Recognizing a Strand Surface on a DUF736 Protein with a Helical Minibinder

A surface of beta strands poses a mixed chemical problem. On the DUF736 domain-containing protein from Hyphomicrobiales, the site combines small hydroxyl-bearing side chains, an exposed leucine, basic residues and a nearby acidic loop. A binder must cover the nonpolar patches while compensating each polar group that it deprives of water. The candidate here is a minibinder of 92 residues that meets the site with its first and third helices. All structures and binding outcomes described here are computed, and none is measured.

Target sequence: MAVIGEFTTSGNTILGTVRTLTVGFKARLNPIDRTSRDAPDFRVMSGTAEVGAAWKSTSSDGEPYISVKLDDPSFPAPITAALWPSETDGDYALVWSRQKRDG

Starting binder sequence: SREAEALLRRIRGLIRRARMAIDFLEPIDDEDVRELIRAIEGVIRDLERVEREIRRNGGDAAELRRRAREAAGVRARLLELLREASRRLLAQ

Predicted complex (target, then binder):
Amino acid sequence: MAVIGEFTTSGNTILGTVRTLTVGFKARLNPIDRTSRDAPDFRVMSGTAEVGAAWKSTSSDGEPYISVKLDDPSFPAPITAALWPSETDGDYALVWSRQKRDG
Amino acid sequence: SREAEALLRRIRGLIRRARMAIDFLEPIDDEDVRELIRAIEGVIRDLERVEREIRRNGGDAAELRRRAREAAGVRARLLELLREASRRLLAQ
């Protein structure tokens, strides 16, 4: 697992940076105005580019987190990660782990 | 003291939140956004002032309680500004 970003809340948005070996960008998680059945809770933006989506979720231990999928033609592969609350109120760490199927 | 260090960590966290918001607002060419940035910078200056006072006088329990109350007030103002920042960013 690796921390690939630091994020913090600003009102209803979550702002931060993503940095991996080959990509680095500022990102906003913008709340989606309307709920629908399977729609994400957030659209992930970098500037005017939509680079992903995010879903509020709960771990098996009952801890809230935000599941994040980042995908853009410039990425070698989609990035799947999770925002976990940090010890500082309003902050998150974006944590990447290698995806496992059926897991 | 441990109490002073905990309060300092909270204050530094608030400053990071404020600076993050400014970083996202700065590219927006809008006078109302520039005013919002200036307000957030004012909050940062207030938090930095409180931080300096704690470092200077953090061994005095009464002073530390006063600084904690002051920091809470500044935090409330910051959260209002961050809500406005969110609205401006969503309009983009």

Each variant is made from the running best, initially the starting design, and compared with it. Replacements always refer to the binder.

Variant 1. Ser86Asp alters helix 3, where the serine packs against target Gly11 and hydrogen bonds to the backbone of Ser10, Asn12 and Thr13. The predicted call is weaker binding, and the starting design stays. The aspartate keeps the backbone bonds to Asn12 and Thr13 and adds one to the Thr13 side chain, but the Ser10 bond disappears, as does the packing of binder Leu82 on Ser10. This turn in the target probably prefers a small, neutral hydroxyl, which can donate a hydrogen bond as well as accept one.

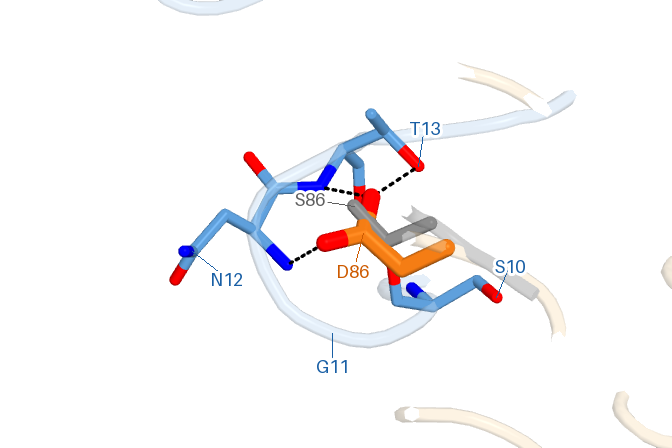
Ser86Asp beside target Ser10, Gly11, Asn12 and Thr13, with the old side chain gray, the new one orange and the target's residues blue. The close-ups each come from a single predicted structure, whose polar contacts are dashed; the text follows the consensus of the predictions, so the two can differ.

Variant 2. Consider Met20Leu, in helix 1, where the methionine lies against target Thr8, Leu15 and Gly16. The replacement is predicted to hurt binding and is set aside. Leucine retains Thr8 and Leu15 but no longer reaches Gly16, while binder Ser86 gains a hydrogen bond to target Thr13. Both side chains are nonpolar, so shape is the likelier cause, although the contacts alone do not establish it.

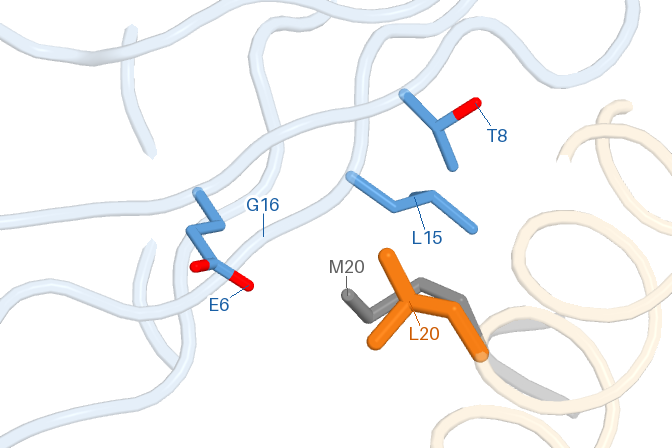
Met20Leu with target Glu6, Thr8, Leu15 and Gly16.

Variant 3. Leu89Lys replaces a helix 3 residue that rests on target Leu15 and Arg28. The variant is expected to be far less able to bind and is not kept. No reliable bound arrangement emerges, so there are no new contacts to inspect. Plausibly, lysine weakens the nonpolar cover over Leu15 and brings a positive charge close to that of Arg28.

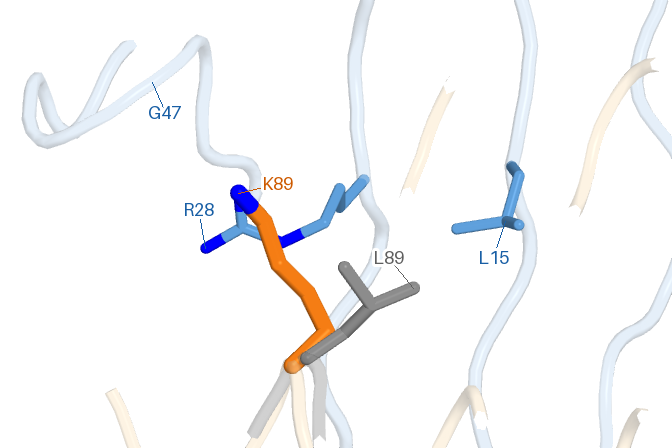
Leu89Lys, laid onto the earlier design's pose, with target Leu15, Arg28 and Gly47.

Variant 4. Arg17Asn+Leu89Ile changes both contacting helices. The arginine packs on target Thr8 and hydrogen bonds to the Thr9 backbone, while the leucine touches target Leu15 and Arg28. The computed verdict is a large loss, and the pair is discarded. The binder's position on the target becomes uncertain. Asparagine lacks the reach and charge of arginine, and isoleucine moves its branch nearer the helix backbone, but either or both could be responsible.

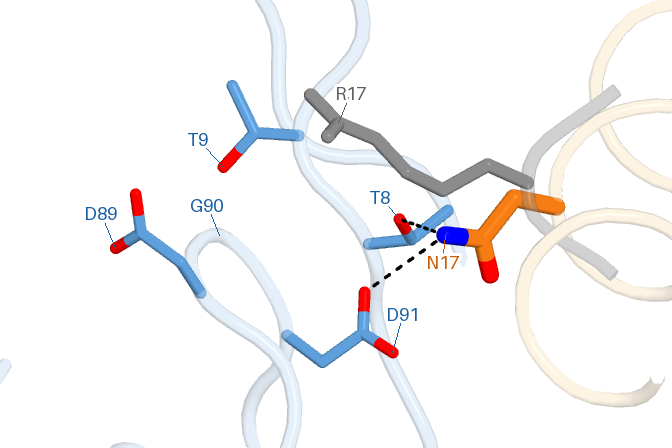
Arg17Asn with target Thr8, Thr9, Asp89, Gly90 and Asp91.

Variant 5. Arg17Leu+Ser86Asp replaces the arginine lying along target Thr8 and Thr9 and the serine bonded to the turn from Ser10 to Thr13. Predicted affinity declines sharply, and the starting design remains the running best. The model cannot place this binder with confidence. Because Ser86Asp alone is less damaging, Arg17Leu seems to add to the harm, at least in this pairing. A leucine side chain cannot hydrogen bond to the target's backbone.

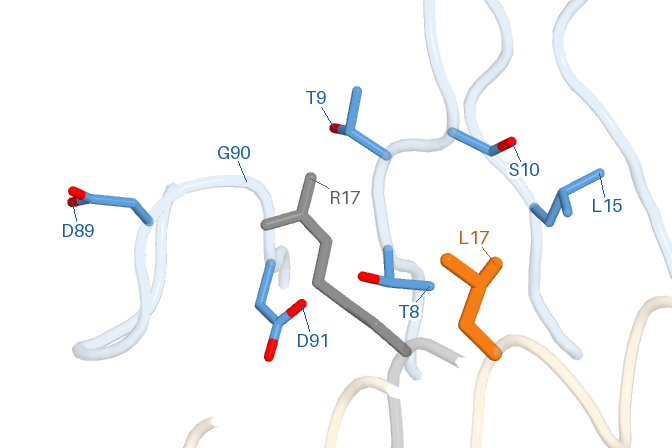
Arg17Leu with target Thr8, Thr9, Ser10, Leu15 and the segment from Asp89 to Asp91.

Variant 6. Arg17Asn+Met20His alters successive turns of helix 1, where the arginine contacts target Thr8 and Thr9 and the methionine covers Thr8, Leu15 and Gly16. The predicted call is weaker binding, so neither is retained. Asn17 preserves the bond to the Thr9 backbone but gives up packing on Thr8. His20 hydrogen bonds to Thr8 and touches Thr8 and Leu15, without Gly16. In helix 3, Ser86 gains a bond to target Thr13 and Leu90 loses contact with it. The new polar bonds may not repay the lost packing, though the blame cannot be divided.

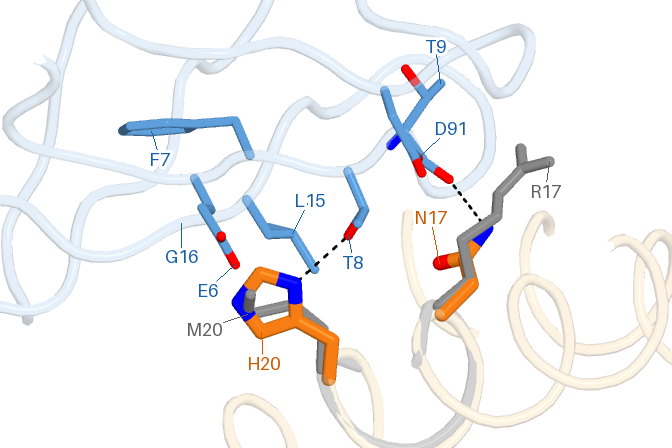
Arg17Asn+Met20His with target Glu6 through Thr9, Leu15, Gly16 and Asp91.

Variant 7. Consider Ala21Glu, at a helix 1 position that only grazes target Ser10 and Leu15. It is predicted to hurt binding severely and is dropped. No dependable model of the complex results. A lightly touching alanine need not mark free space: glutamate probably forces a larger, charged group into a sheltered spot beside Leu15.

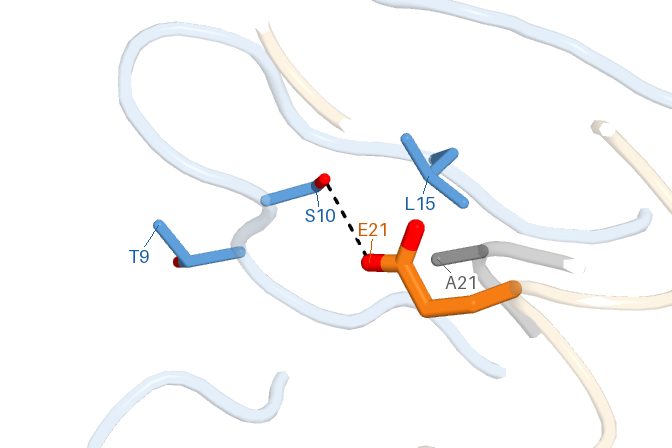
Ala21Glu with target Thr9, Ser10 and Leu15.

Variant 8. Phe24Ile+Leu82Ala shrinks two side chains. The helix 1 phenylalanine spans target Leu15, Gly16, Lys26, Ala27 and Arg28, and the helix 3 leucine packs on target Ser10, with a backbone hydrogen bond as well. This variant is expected to be much less able to bind and is not adopted. Its bound orientation is unresolved. Loss of the broad aromatic face is an attractive explanation, but the two replacements are not separated.

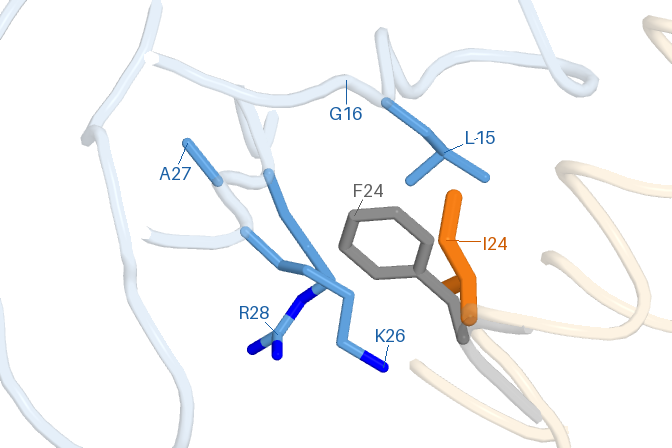
Phe24Ile, laid onto the earlier design's pose, with target Leu15, Gly16, Lys26, Ala27 and Arg28.

Variant 9. Arg16Phe+Leu82Gly removes a helix 1 arginine that hydrogen bonds to target Thr88 and forms a salt bridge with Asp91, together with the leucine side chain on target Ser10. The computed verdict is a gain, and this becomes the running best. Phe16 lies on target Glu6 and Thr8, exchanging polar links to the loop for packing on a strand. Gly82 keeps the backbone bond to Ser10, which needs no side chain. The ring may bury useful surface, and glycine may allow a closer approach, but neither can be credited separately.

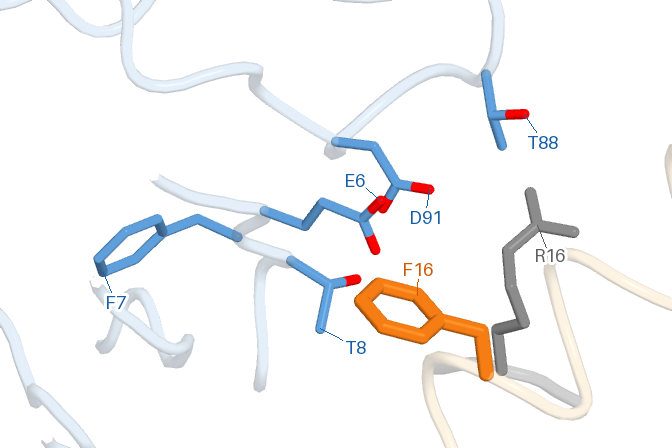
Arg16Phe with target Glu6, Phe7, Thr8, Thr88 and Asp91.

Variant 10. Ala21Val enlarges the residue that skims target Ser10 and Leu15. Predicted affinity improves, and the valine is carried forward. It still touches the same residues only lightly, so the contacts do not explain the gain. Taken with the glutamate result, it suggests that a little nonpolar bulk is welcome here and a long, charged side chain is not.

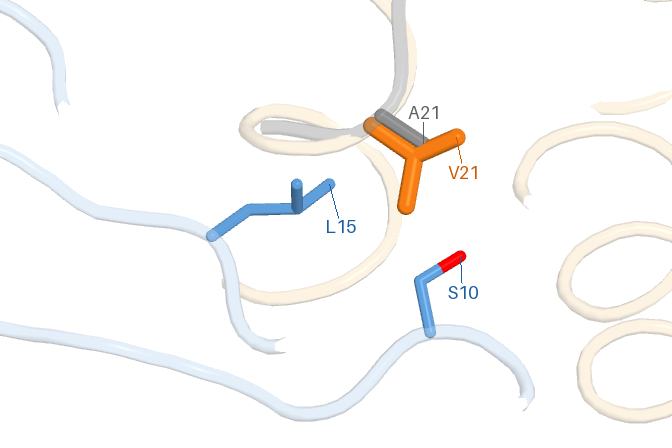
Ala21Val with target Ser10 and Leu15.

Variant 11. Gly13Lys adds a side chain in helix 1, where glycine makes only glancing contact with target Thr88 and Asp91. The predicted call is no appreciable difference, and glycine stays. Lysine packs on Thr88 but forms no salt bridge with Asp91. A flexible side chain at the rim probably gains too little from this contact to matter.

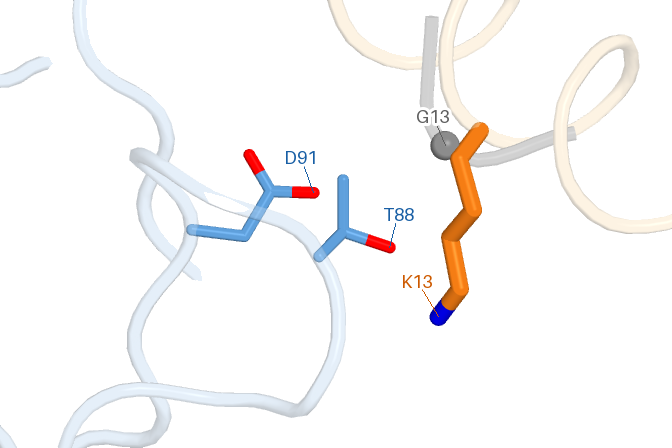
Gly13Lys with target Thr88 and Asp91.

Variant 12. Consider Met20Thr. In the running best, the methionine touches target Thr8, Leu15, Gly16 and Thr17. The replacement is predicted to help binding and is carried forward. Threonine packs on just Thr8 and Leu15, the same partners leucine has in variant 2, so the contacts cannot account for their opposite outcomes. A compact side chain may let the helix settle more comfortably, although the binder has also changed elsewhere since leucine was tried.

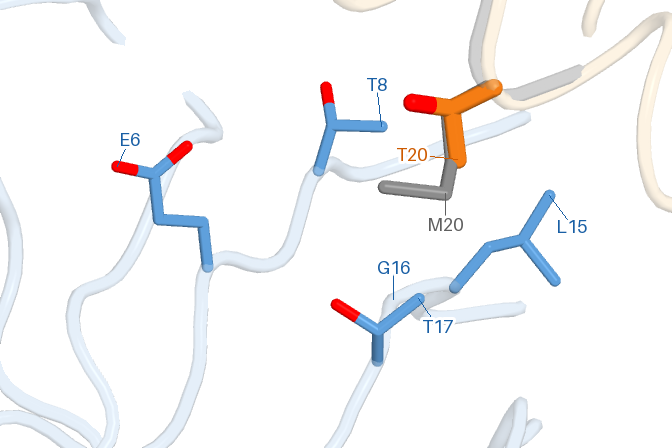
Met20Thr with target Glu6, Thr8, Leu15, Gly16 and Thr17.

Variant 13. Ser86Gln lengthens a residue that now packs on target Gly11 and hydrogen bonds to the Ser10 backbone and to both backbone and side chain of Asn12. The variant is expected to be far less able to bind, and serine stays. Glutamine keeps the Asn12 backbone bond, packs on Gly11 and Asn12, and bonds to Thr13. It loses the other serine bonds, and binder Leu90 comes away from target Thr13. As with aspartate, the Ser10 bond is missing, which suggests that this turn is best matched by a short side chain.

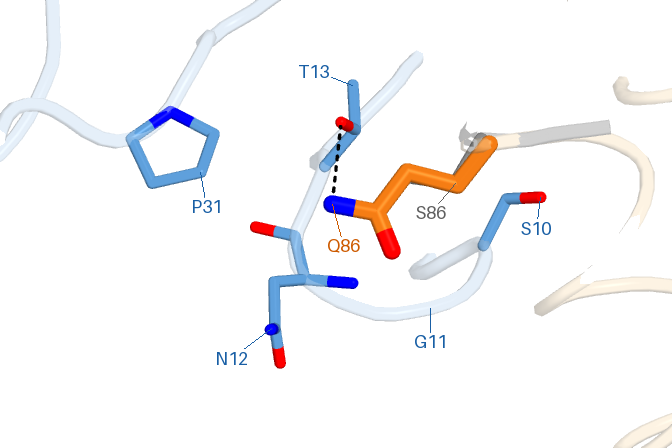
Ser86Gln with target Ser10 through Thr13 and Pro31.

Variant 14. Phe24Glu replaces the ring covering target Leu15, Gly16 and the stretch from Lys26 to Arg28. The computed verdict is a large loss, and the running best stands. Glutamate forms a salt bridge with Arg28 but packs only on Leu15. Farther away, binder Arg75 loses its salt bridge with target Asp89, and binder Ser86 its bond to the Asn12 side chain. An ion pair apparently cannot substitute for a flat ring laid across neighboring strands.

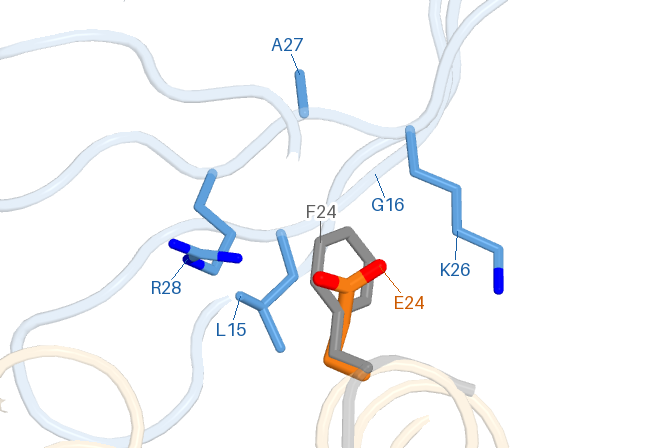
Phe24Glu with target Leu15, Gly16, Lys26, Ala27 and Arg28.

Variant 15. Ala6Arg changes a residue early in helix 1 that has no persistent contact with the target. Predicted affinity holds roughly steady, and the replacement is not kept. Arginine finds no lasting partner either, presumably because this position is too far from the site.

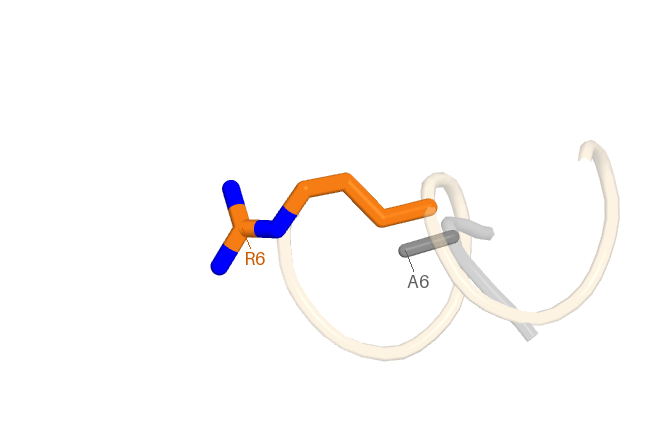
Ala6Arg, with no target residue close enough to be drawn.

Variant 16. Arg17His+Gly82Leu replaces the arginine and restores the original leucine. In the running best, Arg17 packs on and hydrogen bonds to target Thr8, bonds to the Asp89 backbone and forms a salt bridge with Asp91, while Gly82 makes its backbone bond to target Ser10. The predicted call is much weaker binding, and both are rejected. His17 packs on Thr8 and bonds to the Thr9 backbone but misses the acidic loop, and Leu82 merely brushes Ser10. Binder Ser86 gains a bond to Ser10 but loses its Gly11 packing and Asn12 backbone bond, and the salt bridge from binder Arg75 to target Asp89 breaks. Lost reach at position 17 and added bulk at position 82 could each contribute.

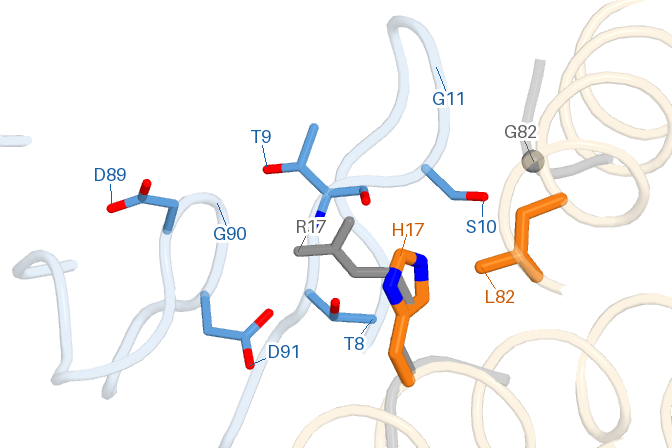
Arg17His+Gly82Leu with target Thr8 through Gly11 and Asp89 through Asp91.

Variant 17. Consider Thr20Asn+Gly82Leu, where the threonine packs on target Thr8 and Leu15 and the glycine backbone bonds to target Ser10. The pair is predicted to hurt binding greatly and is not retained. Asn20 trades its packing for hydrogen bonds to Thr8 and the Leu15 backbone, and Leu82 both bonds to and packs on Ser10. Elsewhere, binder Arg17 loses its bond to target Thr8, Arg75 its salt bridge with target Asp89, and Ser86 its bond to the side chain of target Asn12. Position 20 may need some nonpolar contact, but the returning leucine could equally be the cause.

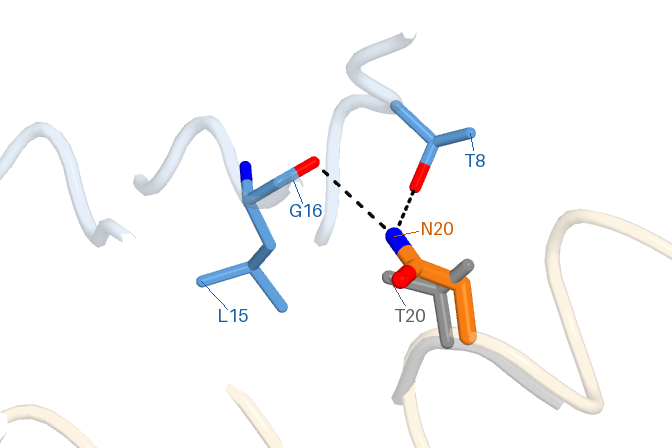
Thr20Asn with target Thr8, Leu15 and Gly16.

The best design overall is variant 12, which carries Arg16Phe+Met20Thr+Ala21Val+Leu82Gly. It is predicted to bind far better than the starting design, and its interface is modelled with confidence.

Final binder sequence: SREAEALLRRIRGLIFRARTVIDFLEPIDDEDVRELIRAIEGVIRDLERVEREIRRNGGDAAELRRRAREAAGVRARLLELGREASRRLLAQ

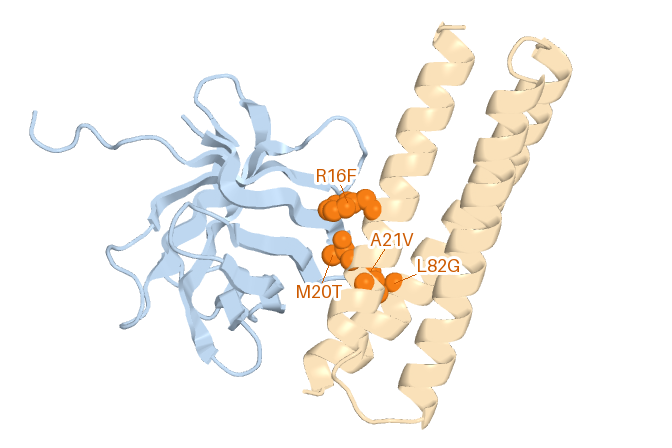
The whole final complex, with the target pale blue, the binder pale orange and the side chains that differ from the start as orange spheres.

The predictions favor a binder that surrounds target Leu15 with well-fitted, uncharged side chains. These are an aromatic ring at position 24, extending to Lys26 and Arg28, a compact threonine at 20, a small nonpolar valine at 21, and leucine at 89. Beside this patch, phenylalanine at 16 covers target Glu6 and Thr8, and glycine at 82 approaches target Ser10, though these two are supported only as a pair.

Around that center, the predictions favor polar groups of the proper length. Serine at 86 fits the target's turn from Ser10 to Asn12, and arginine at 17 reaches from target Thr8 to the acidic loop, although it is never replaced alone. The final model also has salt bridges from binder Arg9 and Arg75 to target Glu87 and Asp89, a backbone bond from binder Asp23 to target Lys26, and binder Leu90 on target Thr13 and Asn30, none tested by direct replacement.

The changes to avoid, by these predictions, are glutamate at 21 or 24, lysine at 89, leucine at 20, and the larger polar side chains tried at 86. Added positive charge at 6 or 13 brings no clear benefit. On this surface, a new hydrogen bond or salt bridge is not expected to pay when it costs the close fit of the helices against the strands.